Minibinder designs against a Rhodocyclaceae anti-sigma factor antagonist

The target is an anti-sigma factor antagonist from a Rhodocyclaceae bacterium: MNVSTSTRDTVATIRLQGRFDFSVHREFREAVKSAVSASAVREIEIDLSAVSYMDSSALGMLLLSRENAATERKTVVLVRPAENVRQVLEVANFHKLFTIR

The starting design is an 85-residue minibinder: RERLIYKEEGLDASILIAFADSDGNYLVIAVDDDGDIYEFIVSADGEVSPPSDDENVDLEELLKFTPVSPDEFLEVDGLIFYEAQ

Predicted starting complex, target first:
């Protein structure tokens, strides 16, 4: 249910905790907008390690974040998804769209 | 430069991704100009469910779908599609 952001060098990290679904949409969108607007940032990490649940709206939010970052020539990386989340990302072919580590 | 767009009931939303099940139904995820995310189903019969921001397919249900390329999803009755960038 929580979205938090930290930045080190050229990497902004957006950490998601709990349910990554439509209820976090506004907070996530604002975090992405801030990271995309930050002139020093080149890479945006979305930390999924604390995500316990994800649904189809979360996939849309991730895709939109990638699209928004690309307008400023920034990349989005998905970090540390748990196995259940990783399986969904692979079914959606996100490994072809994102670096997932 | 193409963008897949859903245009019904006053909603003008860009298609972000679509998935198909083995029966030919599509799960479509789209975004409007305000950045709000919508999803809806296009049935194999061509019927489109209304876009909803509170009807979401959970992880287990997503495993039943396969992503659809933009080329496969270019023509759905009642919708105007452009390929996304």
């Amino acid at each position: 249910m929580n979205v938090s952001t930290s930045t080190r060098d050229t990497v902004a990290t957006i950490r998601l905790q709990g349910r990554f679904d439509f209820s976090v949409h506004r907070e996530f969108r604002e975090a992405v907008k801030s990271a995309v607007s930050a002139s020093a940032v080149r890479e945006i990490e979305i930390d999924l390690s604390a995500v316990s649940y994800m649904d189809s709206s979360a996939l849309g939010m991730l895709l939109l974040s990638r699209e928004n970052a690309a307008t400023e020539r920034k990349t989005v990386v998905l970090v540390r998804p748990a196995e259940n989340v990783r399986q969904v990302l692979e079914v959606a072919n996100f490994h072809k769209l994102f670096t997932i580590r | 430069r193409e963008r897949l767009i859903y245009k019904e009931e006053g909603l003008d939303a860009s298609i972000l991704i679509a998935f198909a099940d083995s029966d030919g139904n599509y799960l479509v995820i789209a975004v409007d100009d305000d950045g709000d995310i919508y999803e809806f189903i296009v049935s194999a019969d061509g019927e489109v469910s209304p876009p909803s921001d509170d009807e979401n397919v959970d992880l287990e249900e997503l495993l039943k779908f396969t992503p659809v390329s933009p080329d496969e999803f270019l023509e759905v009755d009642g919708l105007i599609f452009y390929e996304a960038q």

All structures and outcomes here are computed predictions, not measurements, and real binding may differ.

Predicted binding strength for the L16→S + I29→Y variant is far lower than for the starting design. Binder L16 and I29 sit on neighbouring strands, against target G60 and S56 respectively. Serine removes nonpolar surface and tyrosine adds bulk, so either could spoil the fit, but the variant cannot be placed reliably on the target.

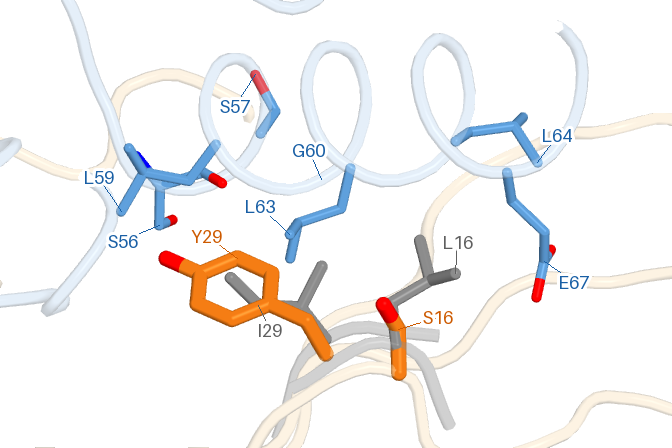
L16→S + I29→Y is overlaid on the earlier pose near target S56 and G60, with old side chains gray, new ones orange and target residues blue. Only one of the repeated predictions is pictured each time, with dashes for its possible hydrogen bonds; only those that persist from model to model count as bonds in the text.

With L62→H + Q85→Y in place, the binder is expected to fall far short of the starting design. Binder L62, on the first helix, meets target S56, L59 and V88, while loop residue Q85 has no lasting contact. A polar ring in that largely nonpolar patch is the likelier problem, though the new binding geometry is uncertain.

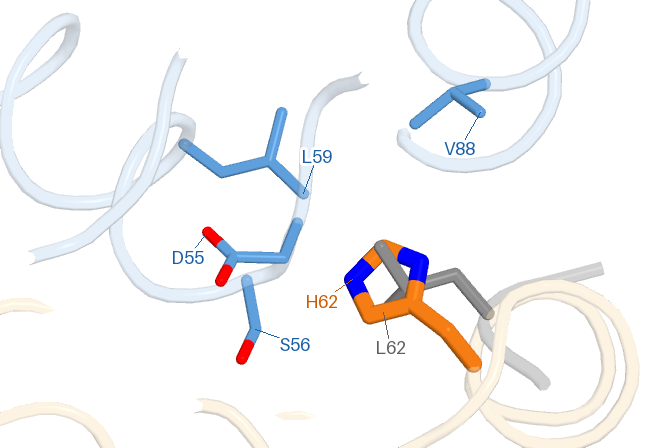
L62→H is shown with target S56, L59 and V88.

With F19→V + E39→D, the binder likely ranks below the starting design. On the binder's strands, F19 touches target A92 and E39 hydrogen-bonds to target S56. Both replacements are shorter and may fail to reach their partners, although no dependable structure confirms this.

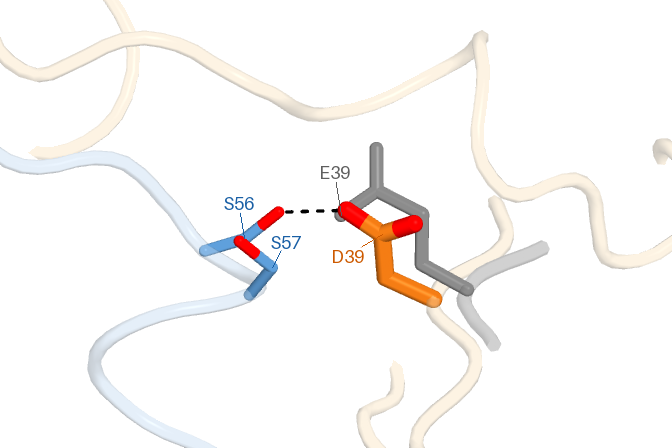
E39→D is shown with target S56 and S57.

Following I17→S + D36→G, the modelled complex is far less stable than the starting one. Binder I17 rests against target L63, while binder D36 touches target H25 and forms a salt bridge with target R29. The edits remove a nonpolar contact surface and a charge, and glycine may loosen the strand. Their separate effects are unresolved.

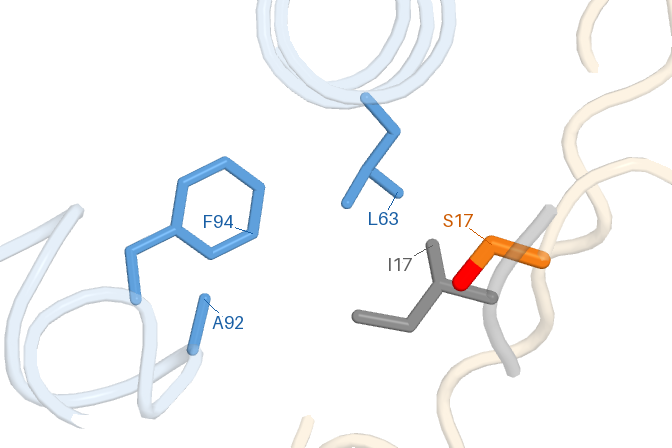
I17→S is shown with target L63, A92 and F94.

The binder is edited to carry L16→A + I37→K, and the predicted outcome is a steep decline from the starting design. Both original strand residues cover target G60. Glycine leaves room that large nonpolar neighbours can fill, so alanine may be too small and lysine too polar, though their placement is unknown.

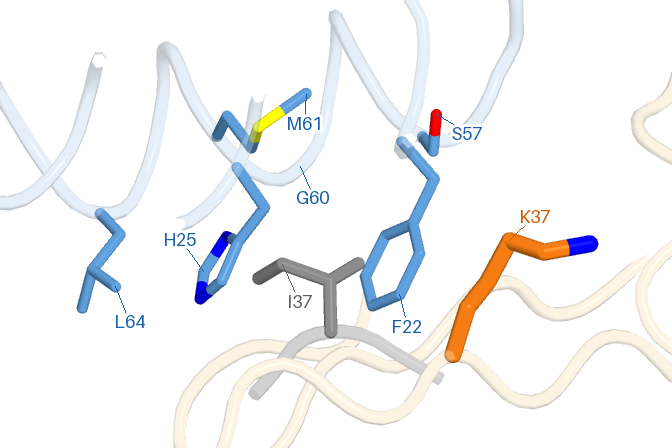
I37→K is shown with target G60, M61 and L64.

Grafting L16→F + D36→E onto the starting design loosens its predicted grip. Both edits keep the chemical class but add size. The ring may crowd target G60, or the longer acid may pair less well with target R29, but the pose is too uncertain to tell.

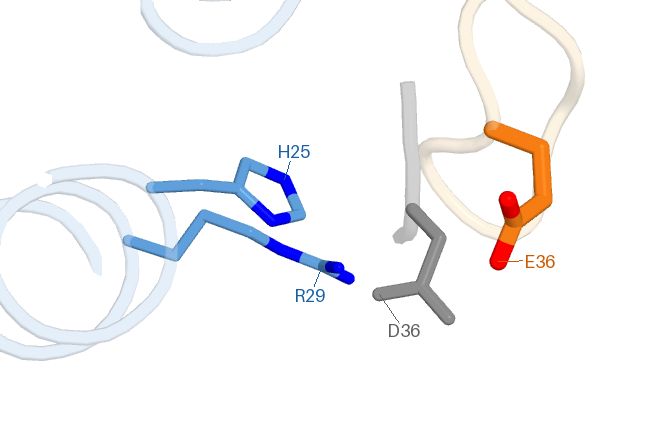
D36→E is shown with target H25 and R29.

Computed binding strength for the L59→E variant is higher than for the starting design. On the binder's first helix, leucine touches target M54 and V88. Glutamate keeps the V88 contact, reaches target Y53, and hydrogen-bonds to target N84 and the backbone of M54. This site apparently rewards a side chain that offers both a carbon stem and hydrogen-bond acceptors. The edit is carried forward.

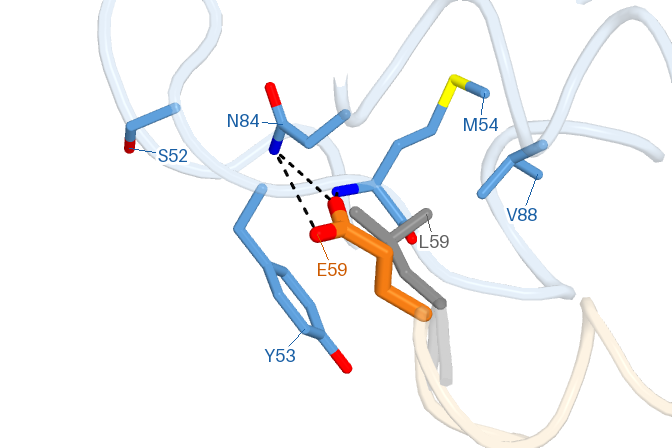
L59→E is shown with target Y53, M54, N84 and V88.

With E39→F + E59→M in place, the binder is predicted to underperform the best design so far by a wide margin. Binder E39 hydrogen-bonds to target S56 and the backbone of S57, and binder E59 to target M54 and N84. Neither nonpolar replacement can stand in for a carboxylate, which may explain why no clear binding mode emerges.

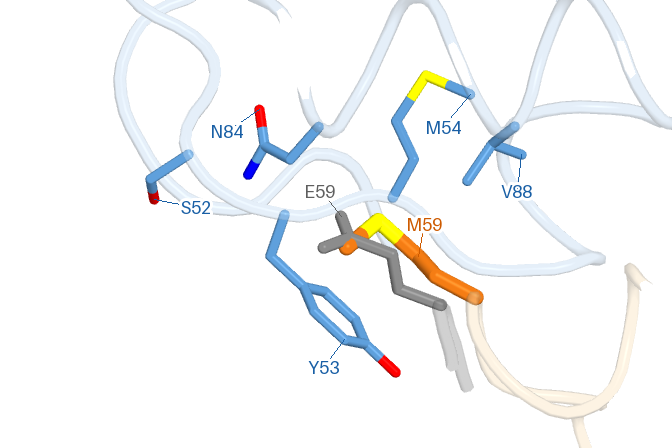
E59→M is shown with target Y53, M54 and N84.

With D36→Q + N56→Y, the binder likely ranks alongside the best design so far. Binder Q36 only grazes target R29, giving up the salt bridge, while binder loop position 56 trades target D55 for F22, S56 and S57. Binder E39 also loses its bond to the target S57 backbone. Gains and losses may cancel, and neither edit is kept.

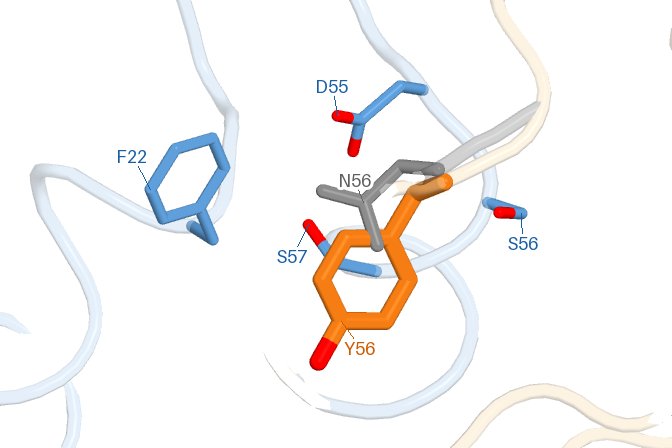
N56→Y is shown with target F22, D55, S56 and S57.

Following L62→A, the complex is predicted to be far less stable than with the best design so far, and its arrangement becomes uncertain. Binder L62 spans target D55, S56, L59 and V88, and alanine probably leaves a cavity there. This single edit isolates the leucine's importance and agrees with the earlier histidine result.

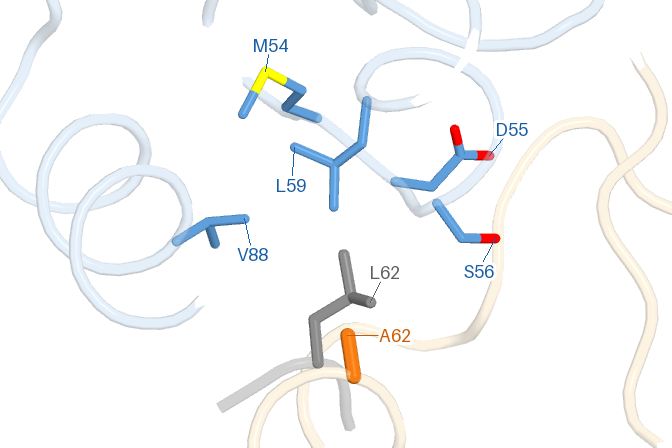
L62→A is overlaid on the earlier pose near target D55, S56, L59 and V88.

The binder receives F19→W + D34→Q, and computed binding drops sharply from the best design so far. Binder F19 lies against target A92, where tryptophan may be too large. Binder loop residue D34 bonds to target R29 through its backbone, which glutamine could disturb by reshaping the loop. Without a trustworthy pose, both explanations are tentative.

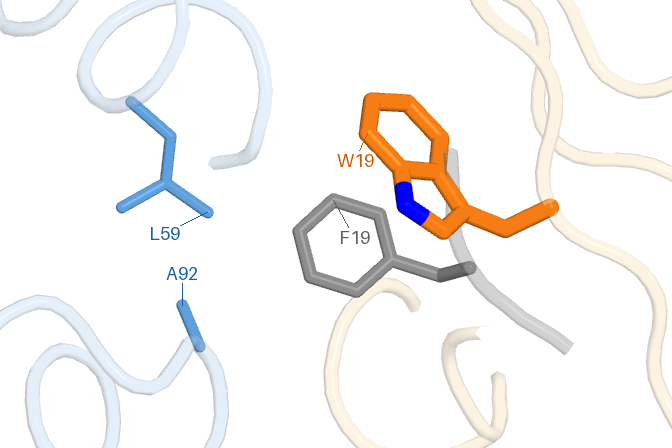
F19→W is overlaid on the earlier pose near target L59 and A92.

Grafting D53→M + N56→Y onto the best design so far leaves its predicted grip about the same. Binder loop position 53 lets go of target F22, while binder Y56 picks up target F22 and S57 in place of D55. Binder L16 also loses target L63. Contact seems to be redistributed with little net gain, and the edits are not retained.

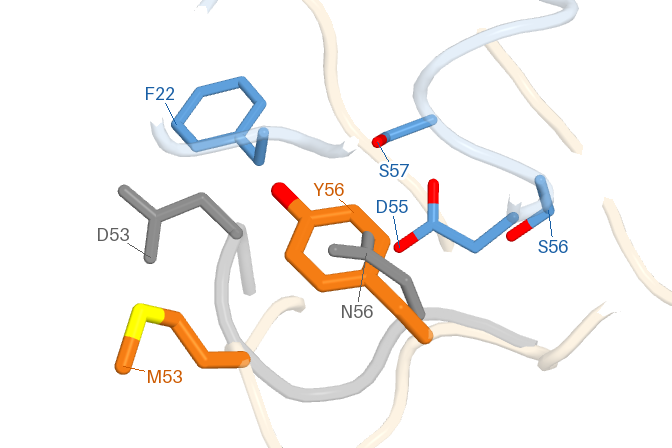
D53→M + N56→Y is shown with target F22, D55 and S57.

Modelled binding strength for the I17→V + E59→F variant is lower than for the best design so far. Binder V17 still touches target L63. Binder F59 spreads across target Y53, M54, N84, V85 and V88 but loses glutamate's hydrogen bonds. Broader contact seems not to repay that loss, although the smaller valine may contribute.

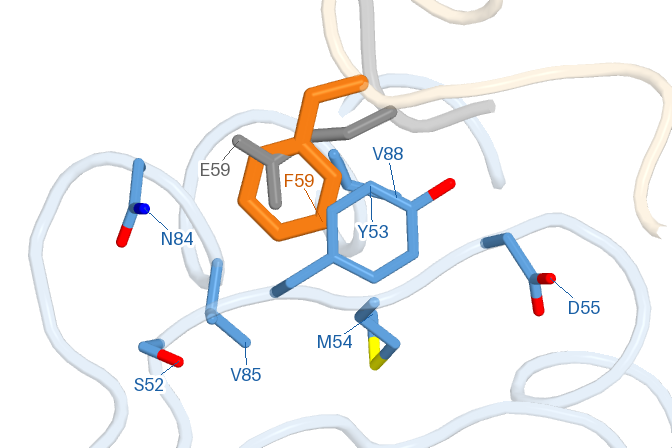
E59→F is shown with target Y53, M54, N84, V85 and V88.

With G35→A in place, the binder is expected to trail the best design so far badly. Binder G35, on the fourth strand, makes a backbone hydrogen bond to target R29. An added methyl group might disturb the local fit while offering little in return, but the variant has no settled pose and the contacts do not explain so large a loss.

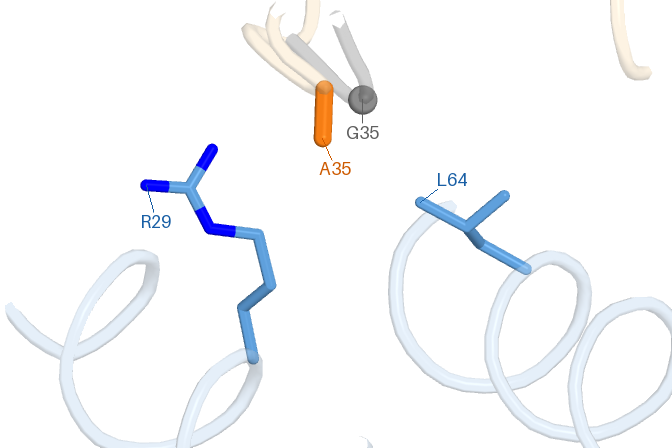
G35→A is shown with target R29 and L64.

With L16→K, the binder likely ranks far below the best design so far. Binder L16 lies against target G60 and L63. Lysine cannot be positioned with confidence, but burying its charge against this nonpolar stretch of helix would plausibly be costly.

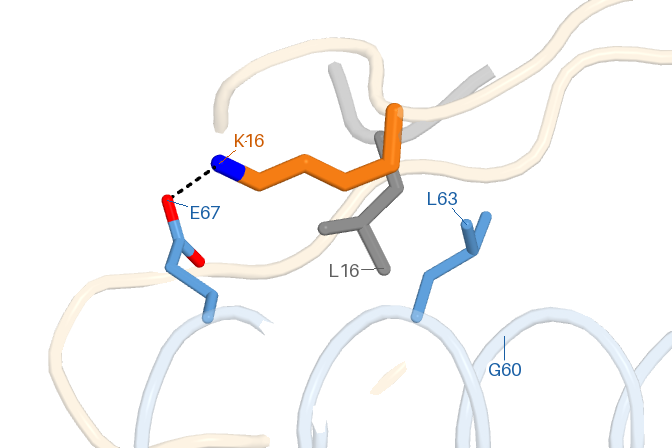
L16→K is shown with target G60, L63 and E67.

Following F19→M + G35→E, the computed complex is far more stable than with the best design so far. Flexible M19 preserves the binder's contact with target A92. Binder E35 keeps the backbone bond to target R29, leans on target L64 and hydrogen-bonds to target N68. Elsewhere, binder R1, I37 and L63 gain contacts with target E67, L64 and V91 respectively. Position 35 therefore need not be glycine, and glutamate may succeed by reaching partners that alanine cannot. Neither edit is tested alone, so the credit stays with the pair, and both are carried forward.

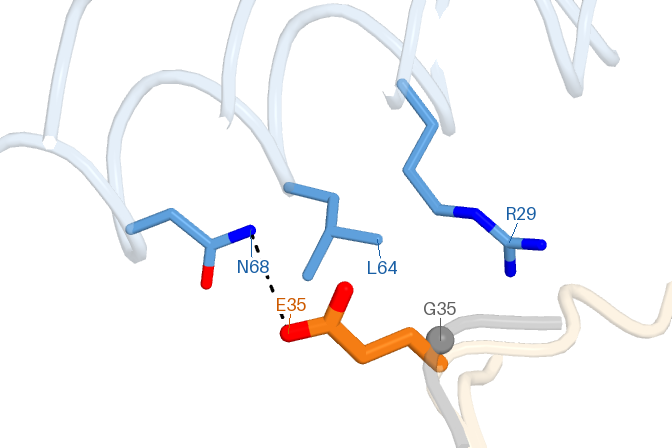
G35→E is shown with target R29, L64 and N68.

The binder takes on D53→L + P67→Y, and predicted binding improves over the best design so far. Both sites are in binder loops. L53 still meets target F22, now with a nonpolar side chain that should suit the ring. Y67 keeps target A92 and N93 and adds a backbone-to-backbone hydrogen bond with target V91, perhaps using the amide hydrogen that proline lacks. Binder I17, M19 and D54 gain target A92, V91 and F22 respectively, while binder R1 loses its salt bridge to target E67 and binder E35 its backbone bond to target R29. Both edits are kept, with their separate contributions unknown.

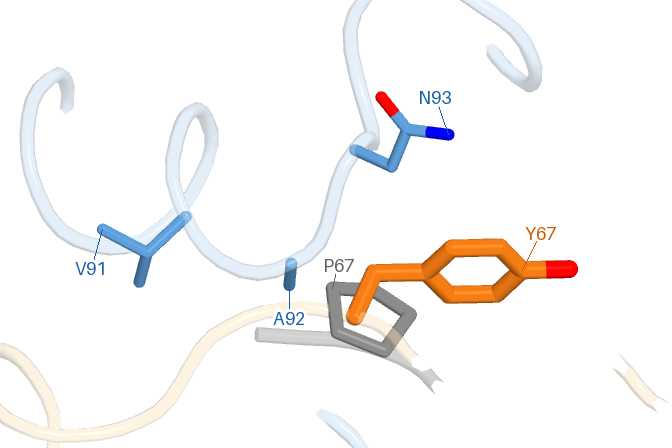
P67→Y is shown with target V91, A92 and N93.

Grafting I37→H + F65→W onto the best design so far greatly loosens its modelled grip. Binder I37 covers target G60, M61 and L64, whereas histidine retains only L64. Binder loop position 65 merely brushes target V91 with either ring, so the polar histidine is the likelier cause. Binder L16 and L63 also lose target G60 and V91 respectively, and binder E35 loses its bond to target N68.

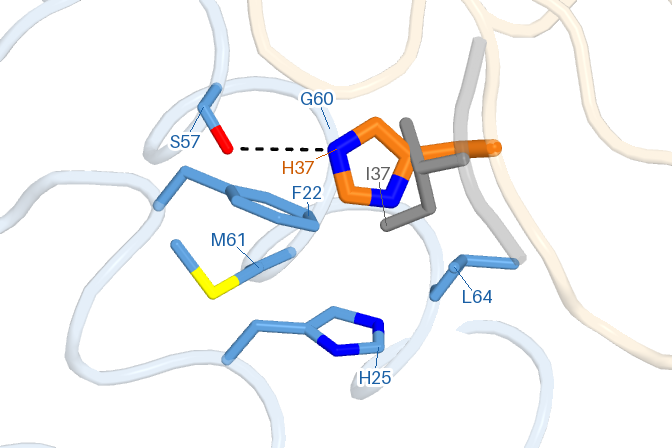
I37→H is shown with target G60, M61 and L64.

The best design overall carries F19→M + G35→E + D53→L + L59→E + P67→Y. It ranks far above the starting design, and its interface is predicted with confidence.

Its sequence is: RERLIYKEEGLDASILIAMADSDGNYLVIAVDDDEDIYEFIVSADGEVSPPSLDENVDEEELLKFTYVSPDEFLEVDGLIFYEAQ

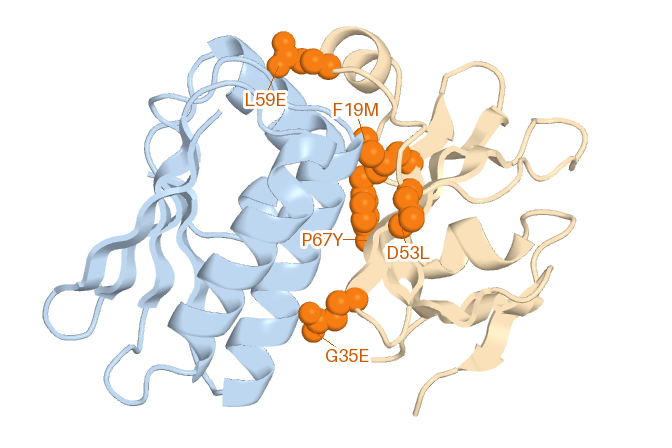
The whole final complex is shown with the target pale blue, the binder pale orange and side chains that differ from the start as orange spheres.

The predictions favor a closely fitted aliphatic core against the target helix running from S56 through L64. Binder L16, I17, I29, V31, I37 and L62 supply it, with single edits giving the clearest support for L16 and L62. Designs that shrink these side chains or introduce charges or rings all fare worse where tried, although most carry a second edit.

Around that core, the predictions favor polar side chains long enough to reach specific partners: binder E59 at target M54 and N84, binder E35 at target N68, and binder E39 at target S56 and S57. As parts of paired edits, they also favor binder M19 near target A92, binder L53 against target F22, and binder Y67 with its backbone bonded to target V91. Binder position 56 and the salt bridge from binder D36 to target R29 appear more negotiable. The binder choices to avoid are alanine at 35 or 62, lysine at 16 and, less certainly, nonpolar replacements for the hydrogen-bonding glutamates at 39 and 59.